Antibody substitutions against a bacterial PTS EIIB domain

An antibody to this site on a bacterial PTS EIIB type-3 domain-containing protein had to meet several kinds of chemistry at once. Exposed phenylalanine and methionine side chains lay beside a glycine-rich loop and charged residues, so covering the oily surface also meant taking water from polar groups. All structures and changes in binding described here were computed, not measured.

Target sequence: MKTLLVCAGGFSTTMMMEAMKKVVKGSEKLAIEDYPMEAIGVDKLERYIDEYDVILVGPQLSHKYEYIAQEAKKRRKPTVLLTSDIYGSMDGSTVMKQAILAYRKNQQSKS

Starting antibody Fv: VH: EVQLVESGAEVKKPGSSVKVSCKASGYTFRNYAIHWVRQAPGQGLEWMGGILAKYDIAYYAQKFQGRVTITADESTSTAYMELSSLRSEDTAVYYCARFSFPPMEAMDVWGQGTTVTVSS VL: QSALTQPASVSGSLGQSVTISCTGTSSDLGEDNEVSWYQQHPGKAPNLMIYETTRASGVSNRFSGSKSGNTASLTISGLQAEDEADYYCSSEAFPELIVFGGGTKLTVL

In silico complex, binder last:
């Protein structure tokens, strides 16, 4: 499951990505090689989106969520808008659970 | 109320190290990053690095990579910054600051600063 | 060198308005890079004034922030003597992670 985090960048994005990686590395059920992750700005979305399975959107970009969700929908990819509480606490466990759930629901809806 | 209290002023010789502490109170320490920002006399603010205690994740400005170590102790709600191989140009006030994550990504609470003087 | 460019000094008379600019590259201060502003009185720690357009708790509504293109602006209306201080902009950027402007000294005449 390849995950794309669409975010403003900088320190907060780096911390969120590392929190997500630590959750996967600490899991008995998940292997880090099965969960590649990358973070990008919105300006790179259309170039990168095709290579990823799940699109996560940082709360700083909530005003651009409709655009991001439409681009993902065209490609039949799930999106998750991360809430300020989840992102603000760097809750990597909840983020990964939401990403995996969205991915599984999307695969079921393709039937 | 949220507070950051830094350790006292230090006078150091070139080539030595200094370790400044930043004790946090009034909030859940592990959920917020602590940044270190220094200010040389008559100069602007310079970011040195930061740490998020929750995951023990520290990041450093490239200029300080290899000379600075930032750590945190959750049991005492205290962050530390250690700067090694001190030079006269390291004479500055060293601030710790709490960094909020979304929705307000800024250094919203600052320590009062620790003056470090490097002289022979 | 500072990644964000600010004027070294700005002055205004009591009761007037002044604007302090902060300019960066598209990667340091673009549409999606959030900007914060800090006030520092002599001998004191910096204080957060504004994140984007939102004032920090207890900050007077005389302070406002805006951004257009690669330039952020701090506007102070109804200048008071206590507004005389140094002002710094900051943003999150890659690869530096956190960047500051060089600072602007505001003198109230």

Numbering is sequential along each chain. Antibody residues are labelled heavy or light, and unlabelled residues belong to the target. Each trial began from the parent sequence, the best design up to that point.

In trial 1, the predicted affinity conferred by heavy I57→Y trailed far behind that of the parent sequence. This CDR-H2 isoleucine had rested against M15 and E18 on a target helix. The tyrosine ring may have been too bulky, but the variant could not be placed reliably enough to tell.

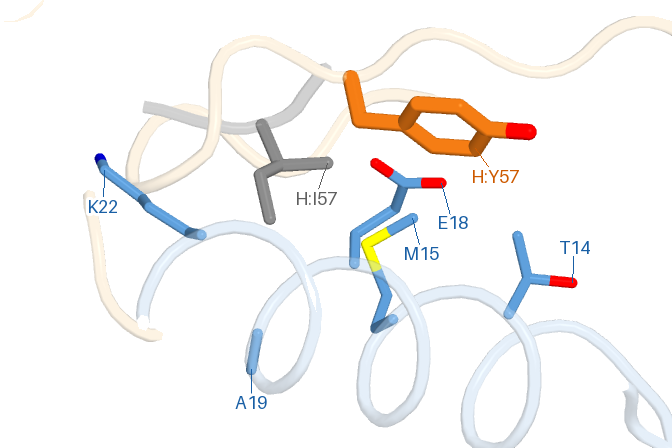
Heavy I57→Y near target T14, M15, E18, A19 and K22, with the old side chain gray, the new one orange and target residues blue. Throughout, dashed lines are the polar contacts of just the one model drawn; the text goes by what most predictions agree on, which may be fewer bonds.

Introduced in trial 2, heavy I57→L compromised the predicted affinity. Leucine matches isoleucine in size and hydrophobicity but branches farther from the backbone, so shape probably mattered beside M15 and E18. The leucine's own contacts remained uncertain.

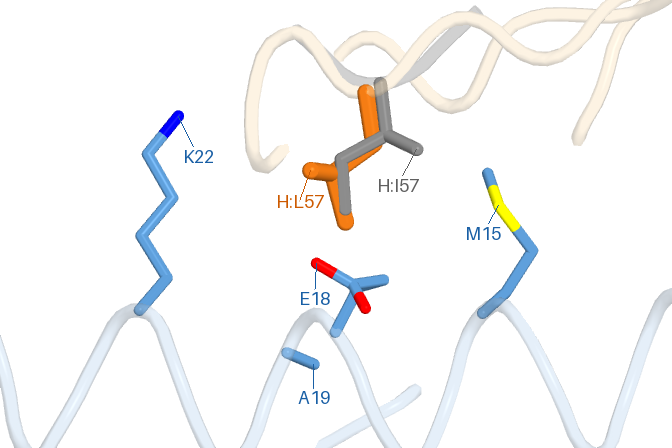
Heavy I57→L beside target M15, E18, A19 and K22.

In trial 3, the variant with heavy F101→L and heavy P102→G showed greatly reduced predicted binding. In CDR-H3, the phenylalanine had touched F11, S12, G88 and M90, and the proline P59, Q60 and Y87. No dependable complex emerged. A lost aromatic surface or a more flexible loop could each have been responsible.

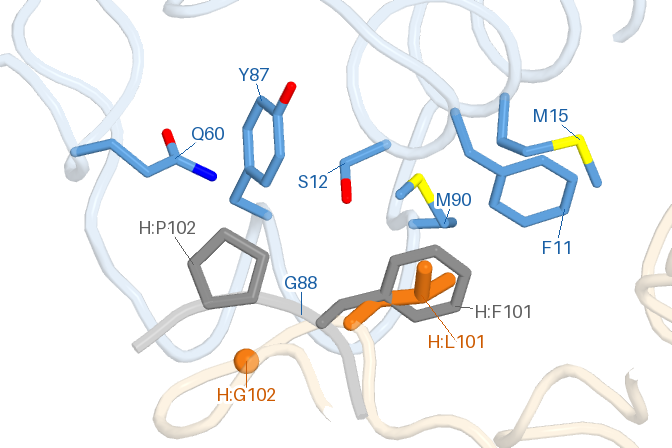
Heavy F101→L and heavy P102→G with target F11, S12, M15, Q60, Y87, G88 and M90.

In trial 4, heavy I57→L with heavy F99→Y was predicted to make the antibody bind about as well as before. The leucine kept the contacts with M15 and E18 and reached K22, while the CDR-H3 tyrosine still lay against F11. Among other shifts, light D32 gained a hydrogen bond to the V42 backbone and light E92 lost one to S12. Because leucine alone had fared worse, the tyrosine may have compensated. Neither substitution was kept.

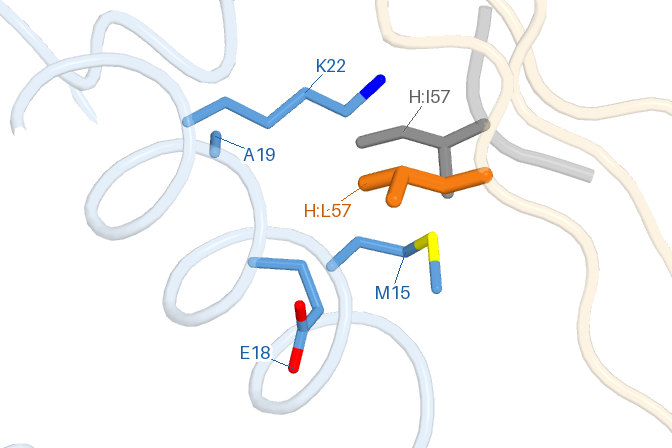
Heavy I57→L with target M15, E18, A19 and K22.

In trial 5, the computed affinity with light E92→V fell below that of the parent sequence. This CDR-L3 glutamate had hydrogen-bonded to the backbone of F11 and S12 and to the S12 side chain. Valine's side chain cannot form such bonds, a likely reason for the loss, although the variant's placement was unresolved.

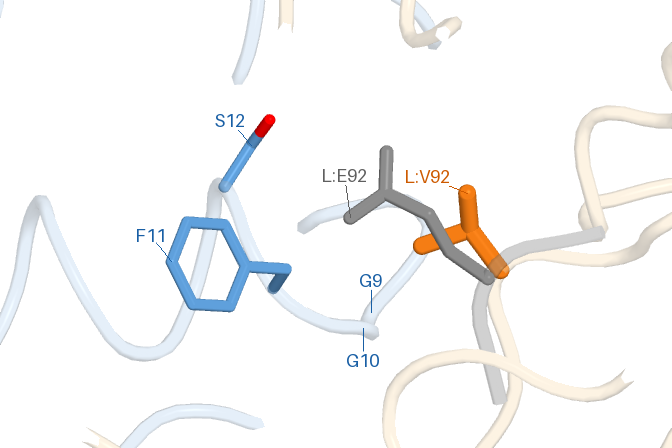
Light E92→V beside target G9, G10, F11 and S12.

Introduced together in trial 6, heavy E105→P and light A93→S improved the predicted affinity, and both entered the parent sequence. The CDR-H3 glutamate had hydrogen-bonded to S12 and Q60, which proline only grazed. Light E34 now bonded to Q60, and heavy P102 and light E92 settled against S12. The CDR-L3 serine, like the alanine, just brushed G10. Proline may have stiffened its loop or relieved repulsion with light E92, but neither substitution was tested alone.

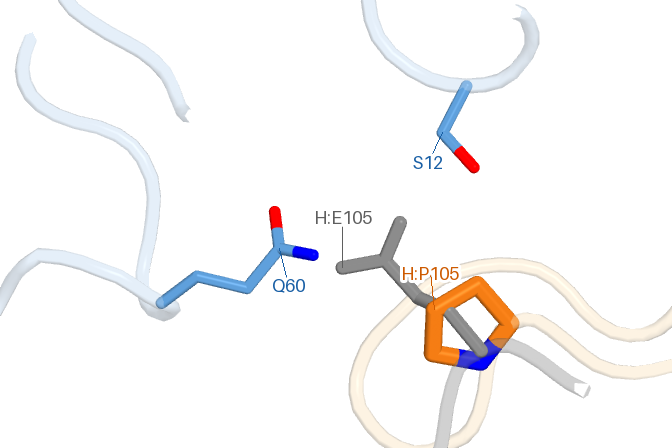
Heavy E105→P with target S12 and Q60.

In trial 7, the light S93→D variant showed reduced binding in the prediction. The faint contact with G10 became a hydrogen bond between backbones, while heavy Y59 lost contact with M15. Another carboxylate next to light E92 may have cost more than the new bond repaid.

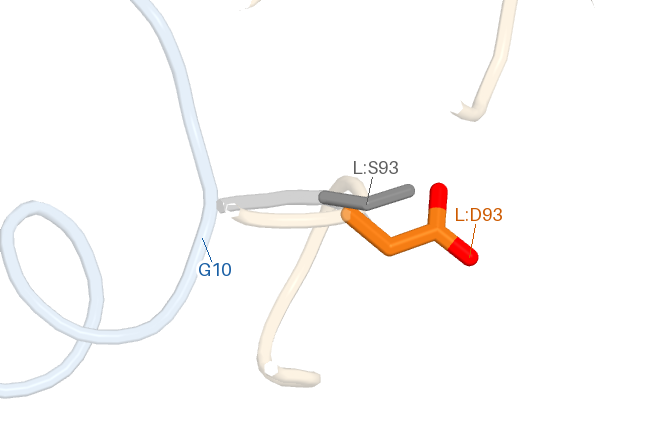
Light S93→D beside target G10.

In trial 8, heavy I57→A with heavy P103→L was predicted to make the antibody bind far worse. The isoleucine had covered M15, E18 and K22, and the CDR-H3 proline had met S84. Alanine presumably left part of the helix uncovered, but without a trustworthy structure or separate variants, the effects could not be disentangled.

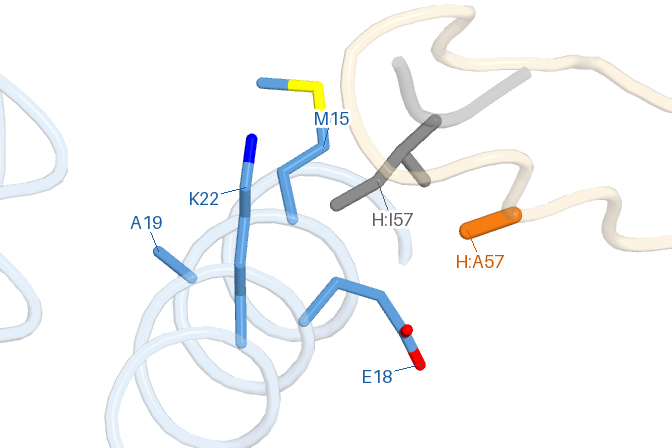
Heavy I57→A near target M15, E18, A19 and K22.

In trial 9, the predicted affinity conferred by light P95→E exceeded that of the parent sequence, and the substitution was kept. Neither residue at this CDR-L3 position touched the target consistently. Nearby, however, light S93 gained a backbone hydrogen bond with G10 and light F94 reached C7 and A8, while light L97 left F11. Removing proline's constraint may have let the loop fit the target more closely.

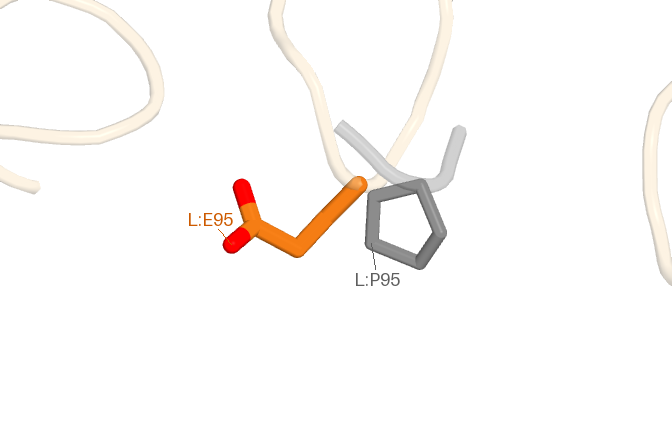
Light P95→E, with no target residue close enough to be drawn.

Introduced in trial 10, heavy H35→K and heavy F101→H severely compromised the expected affinity. Heavy H35 in CDR-H1 and heavy F101 had both bordered F11, with the latter also touching S12, M15, G88 and M90. The new arrangement was unclear, but a charge and a more polar ring probably suited this hydrophobic pocket poorly.

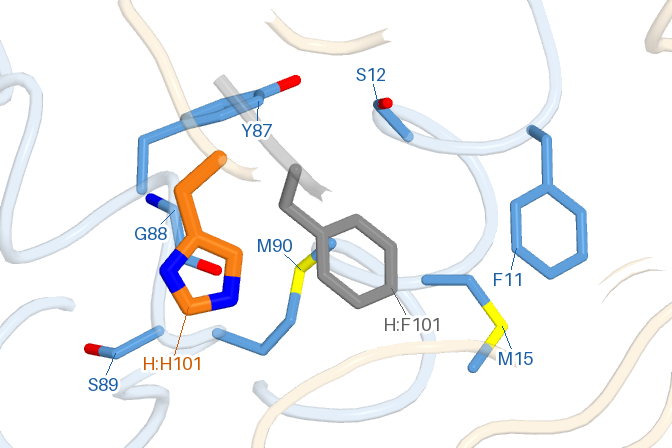
Heavy F101→H among target F11, S12, M15, Y87, G88, S89 and M90.

In trial 11, the variant with heavy A33→G and light E92→D showed much weaker predicted binding. Glycine removed the CDR-H1 methyl group that had touched F11. Aspartate kept the charge but, being shorter, apparently could not reach F11 and S12, and bonded to the G10 backbone instead. Light D32 also traded its salt bridge with K64 for contacts at G9, G41 and V42. Either substitution could have driven the decline.

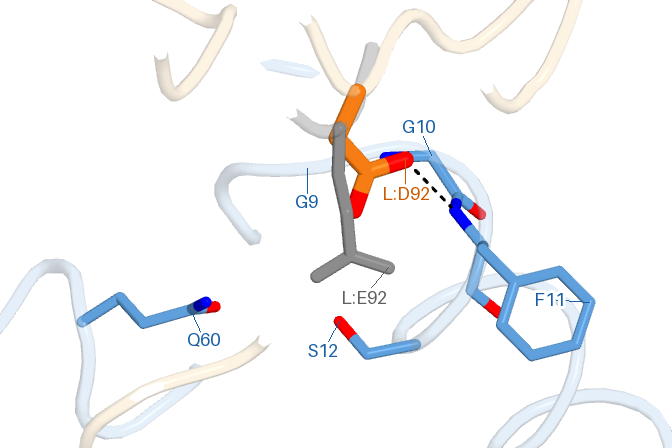
Light E92→D with target G9, G10, F11, S12 and Q60.

In trial 12, the modelled affinity with heavy F101→T trailed that of the parent sequence. Threonine retained G88 but lost F11, S12, M15 and M90. Heavy F99 also parted from F11, and heavy K54 lost its bond to the S89 backbone. A small polar side chain seemed unable to span the patch that the ring had covered.

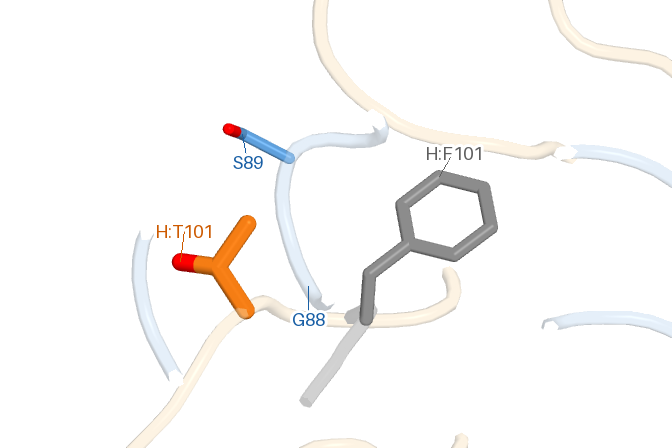
Heavy F101→T near target G88 and S89, with the old antibody laid onto the new pose.

Introduced in trial 13, heavy Y55→D and light E92→H sharply lowered the predicted affinity. The CDR-H2 tyrosine had lain against A19, K22 and M90, with hydrogen bonds to the latter two, and the glutamate had held F11 and S12. No clear binding geometry resulted. Losing either the broad ring or the carboxylate's hydrogen bonds was a plausible cause.

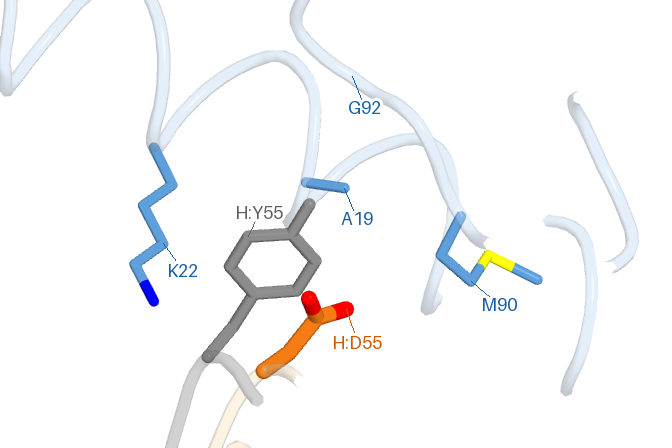
Heavy Y55→D beside target A19, K22, M90 and G92.

In trial 14, heavy P102→A was predicted to make the antibody bind better, and it was carried forward. Proline had touched S12, Q60 and Y87 and shared a backbone hydrogen bond with G88. Alanine met only S84, taking that contact from heavy P103, while light L97 returned to F11. These contacts did not readily explain the gain.

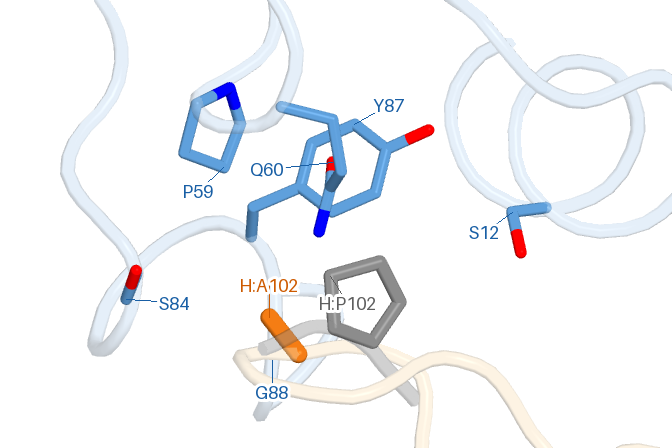
Heavy P102→A with target S12, P59, Q60, S84, Y87 and G88.

In trial 15, the heavy P103→A variant showed reduced predicted binding. Proline had only skimmed Q60 and S84, and alanine made no lasting contact, but neighbouring heavy A102 also lost S84. The proline may therefore have served mainly to shape CDR-H3.

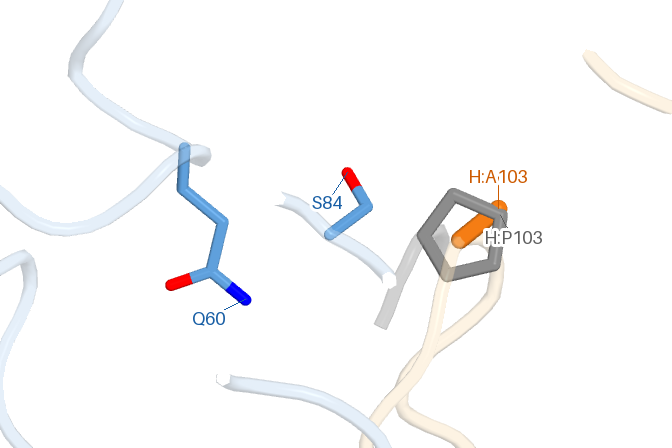
Heavy P103→A near target Q60 and S84.

In trial 16, light S93→H was predicted to leave binding about the same, and the parent sequence stood. Serine had marginal contact with G10 and F11, whereas histidine formed a hydrogen bond between its backbone and that of G10. As with aspartate, gaining this bond brought no net benefit.

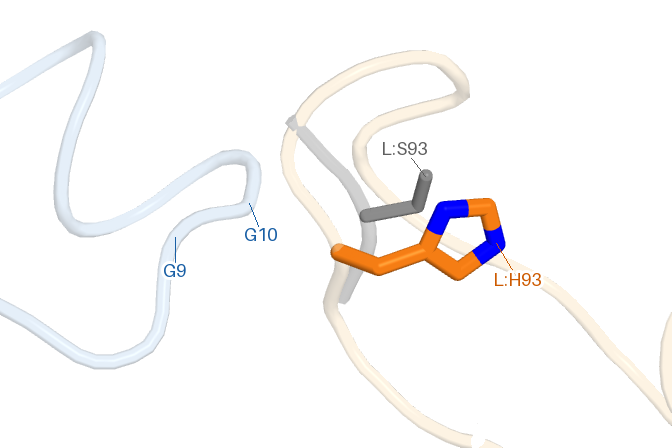
Light S93→H beside target G9 and G10.

The best design overall came from trial 14 and carried heavy P102→A, heavy E105→P, light A93→S and light P95→E. Its predicted binding was far better than that of the starting antibody, and its interface was modelled with confidence.

Final antibody Fv: VH: EVQLVESGAEVKKPGSSVKVSCKASGYTFRNYAIHWVRQAPGQGLEWMGGILAKYDIAYYAQKFQGRVTITADESTSTAYMELSSLRSEDTAVYYCARFSFAPMPAMDVWGQGTTVTVSS VL: QSALTQPASVSGSLGQSVTISCTGTSSDLGEDNEVSWYQQHPGKAPNLMIYETTRASGVSNRFSGSKSGNTASLTISGLQAEDEADYYCSSESFEELIVFGGGTKLTVL

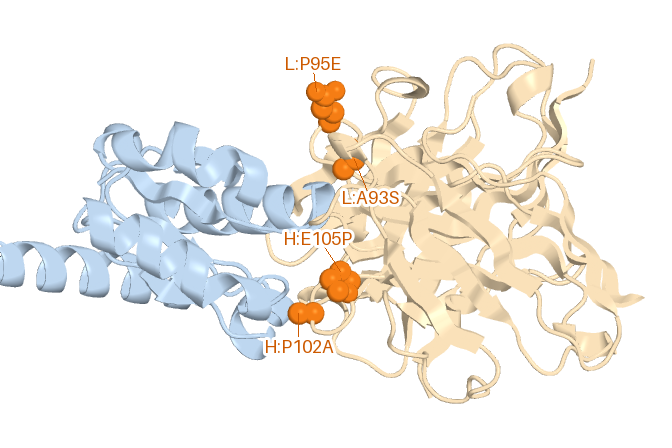
The whole final complex, with the target pale blue, the antibody pale orange and side chains that differ from the start as orange spheres.

Taken together, the predictions favored a largely hydrophobic pocket around F11, built from heavy A33, H35, W47, F99 and F101 and light L97 and I98. They favored a large nonpolar ring at heavy 101, isoleucine at heavy 57 against the M15 helix, and glutamate at light 92 to reach the backbone of F11 and S12. Heavy Y55 and heavy Y59 added aromatic cover along the helix, while light E31 and light D32 paired with K64, though none of these was tested alone.

The predicted gains came from CDR-H3 and CDR-L3 positions around this core: alanine at heavy 102 beside a retained heavy P103, glutamate in place of proline at light 95, and heavy P105 together with light S93. The predictions argued against shrinking the F11 pocket's side chains or making them markedly more polar, reshaping heavy 57 on its own, replacing light E92, or adding an acid at light 93.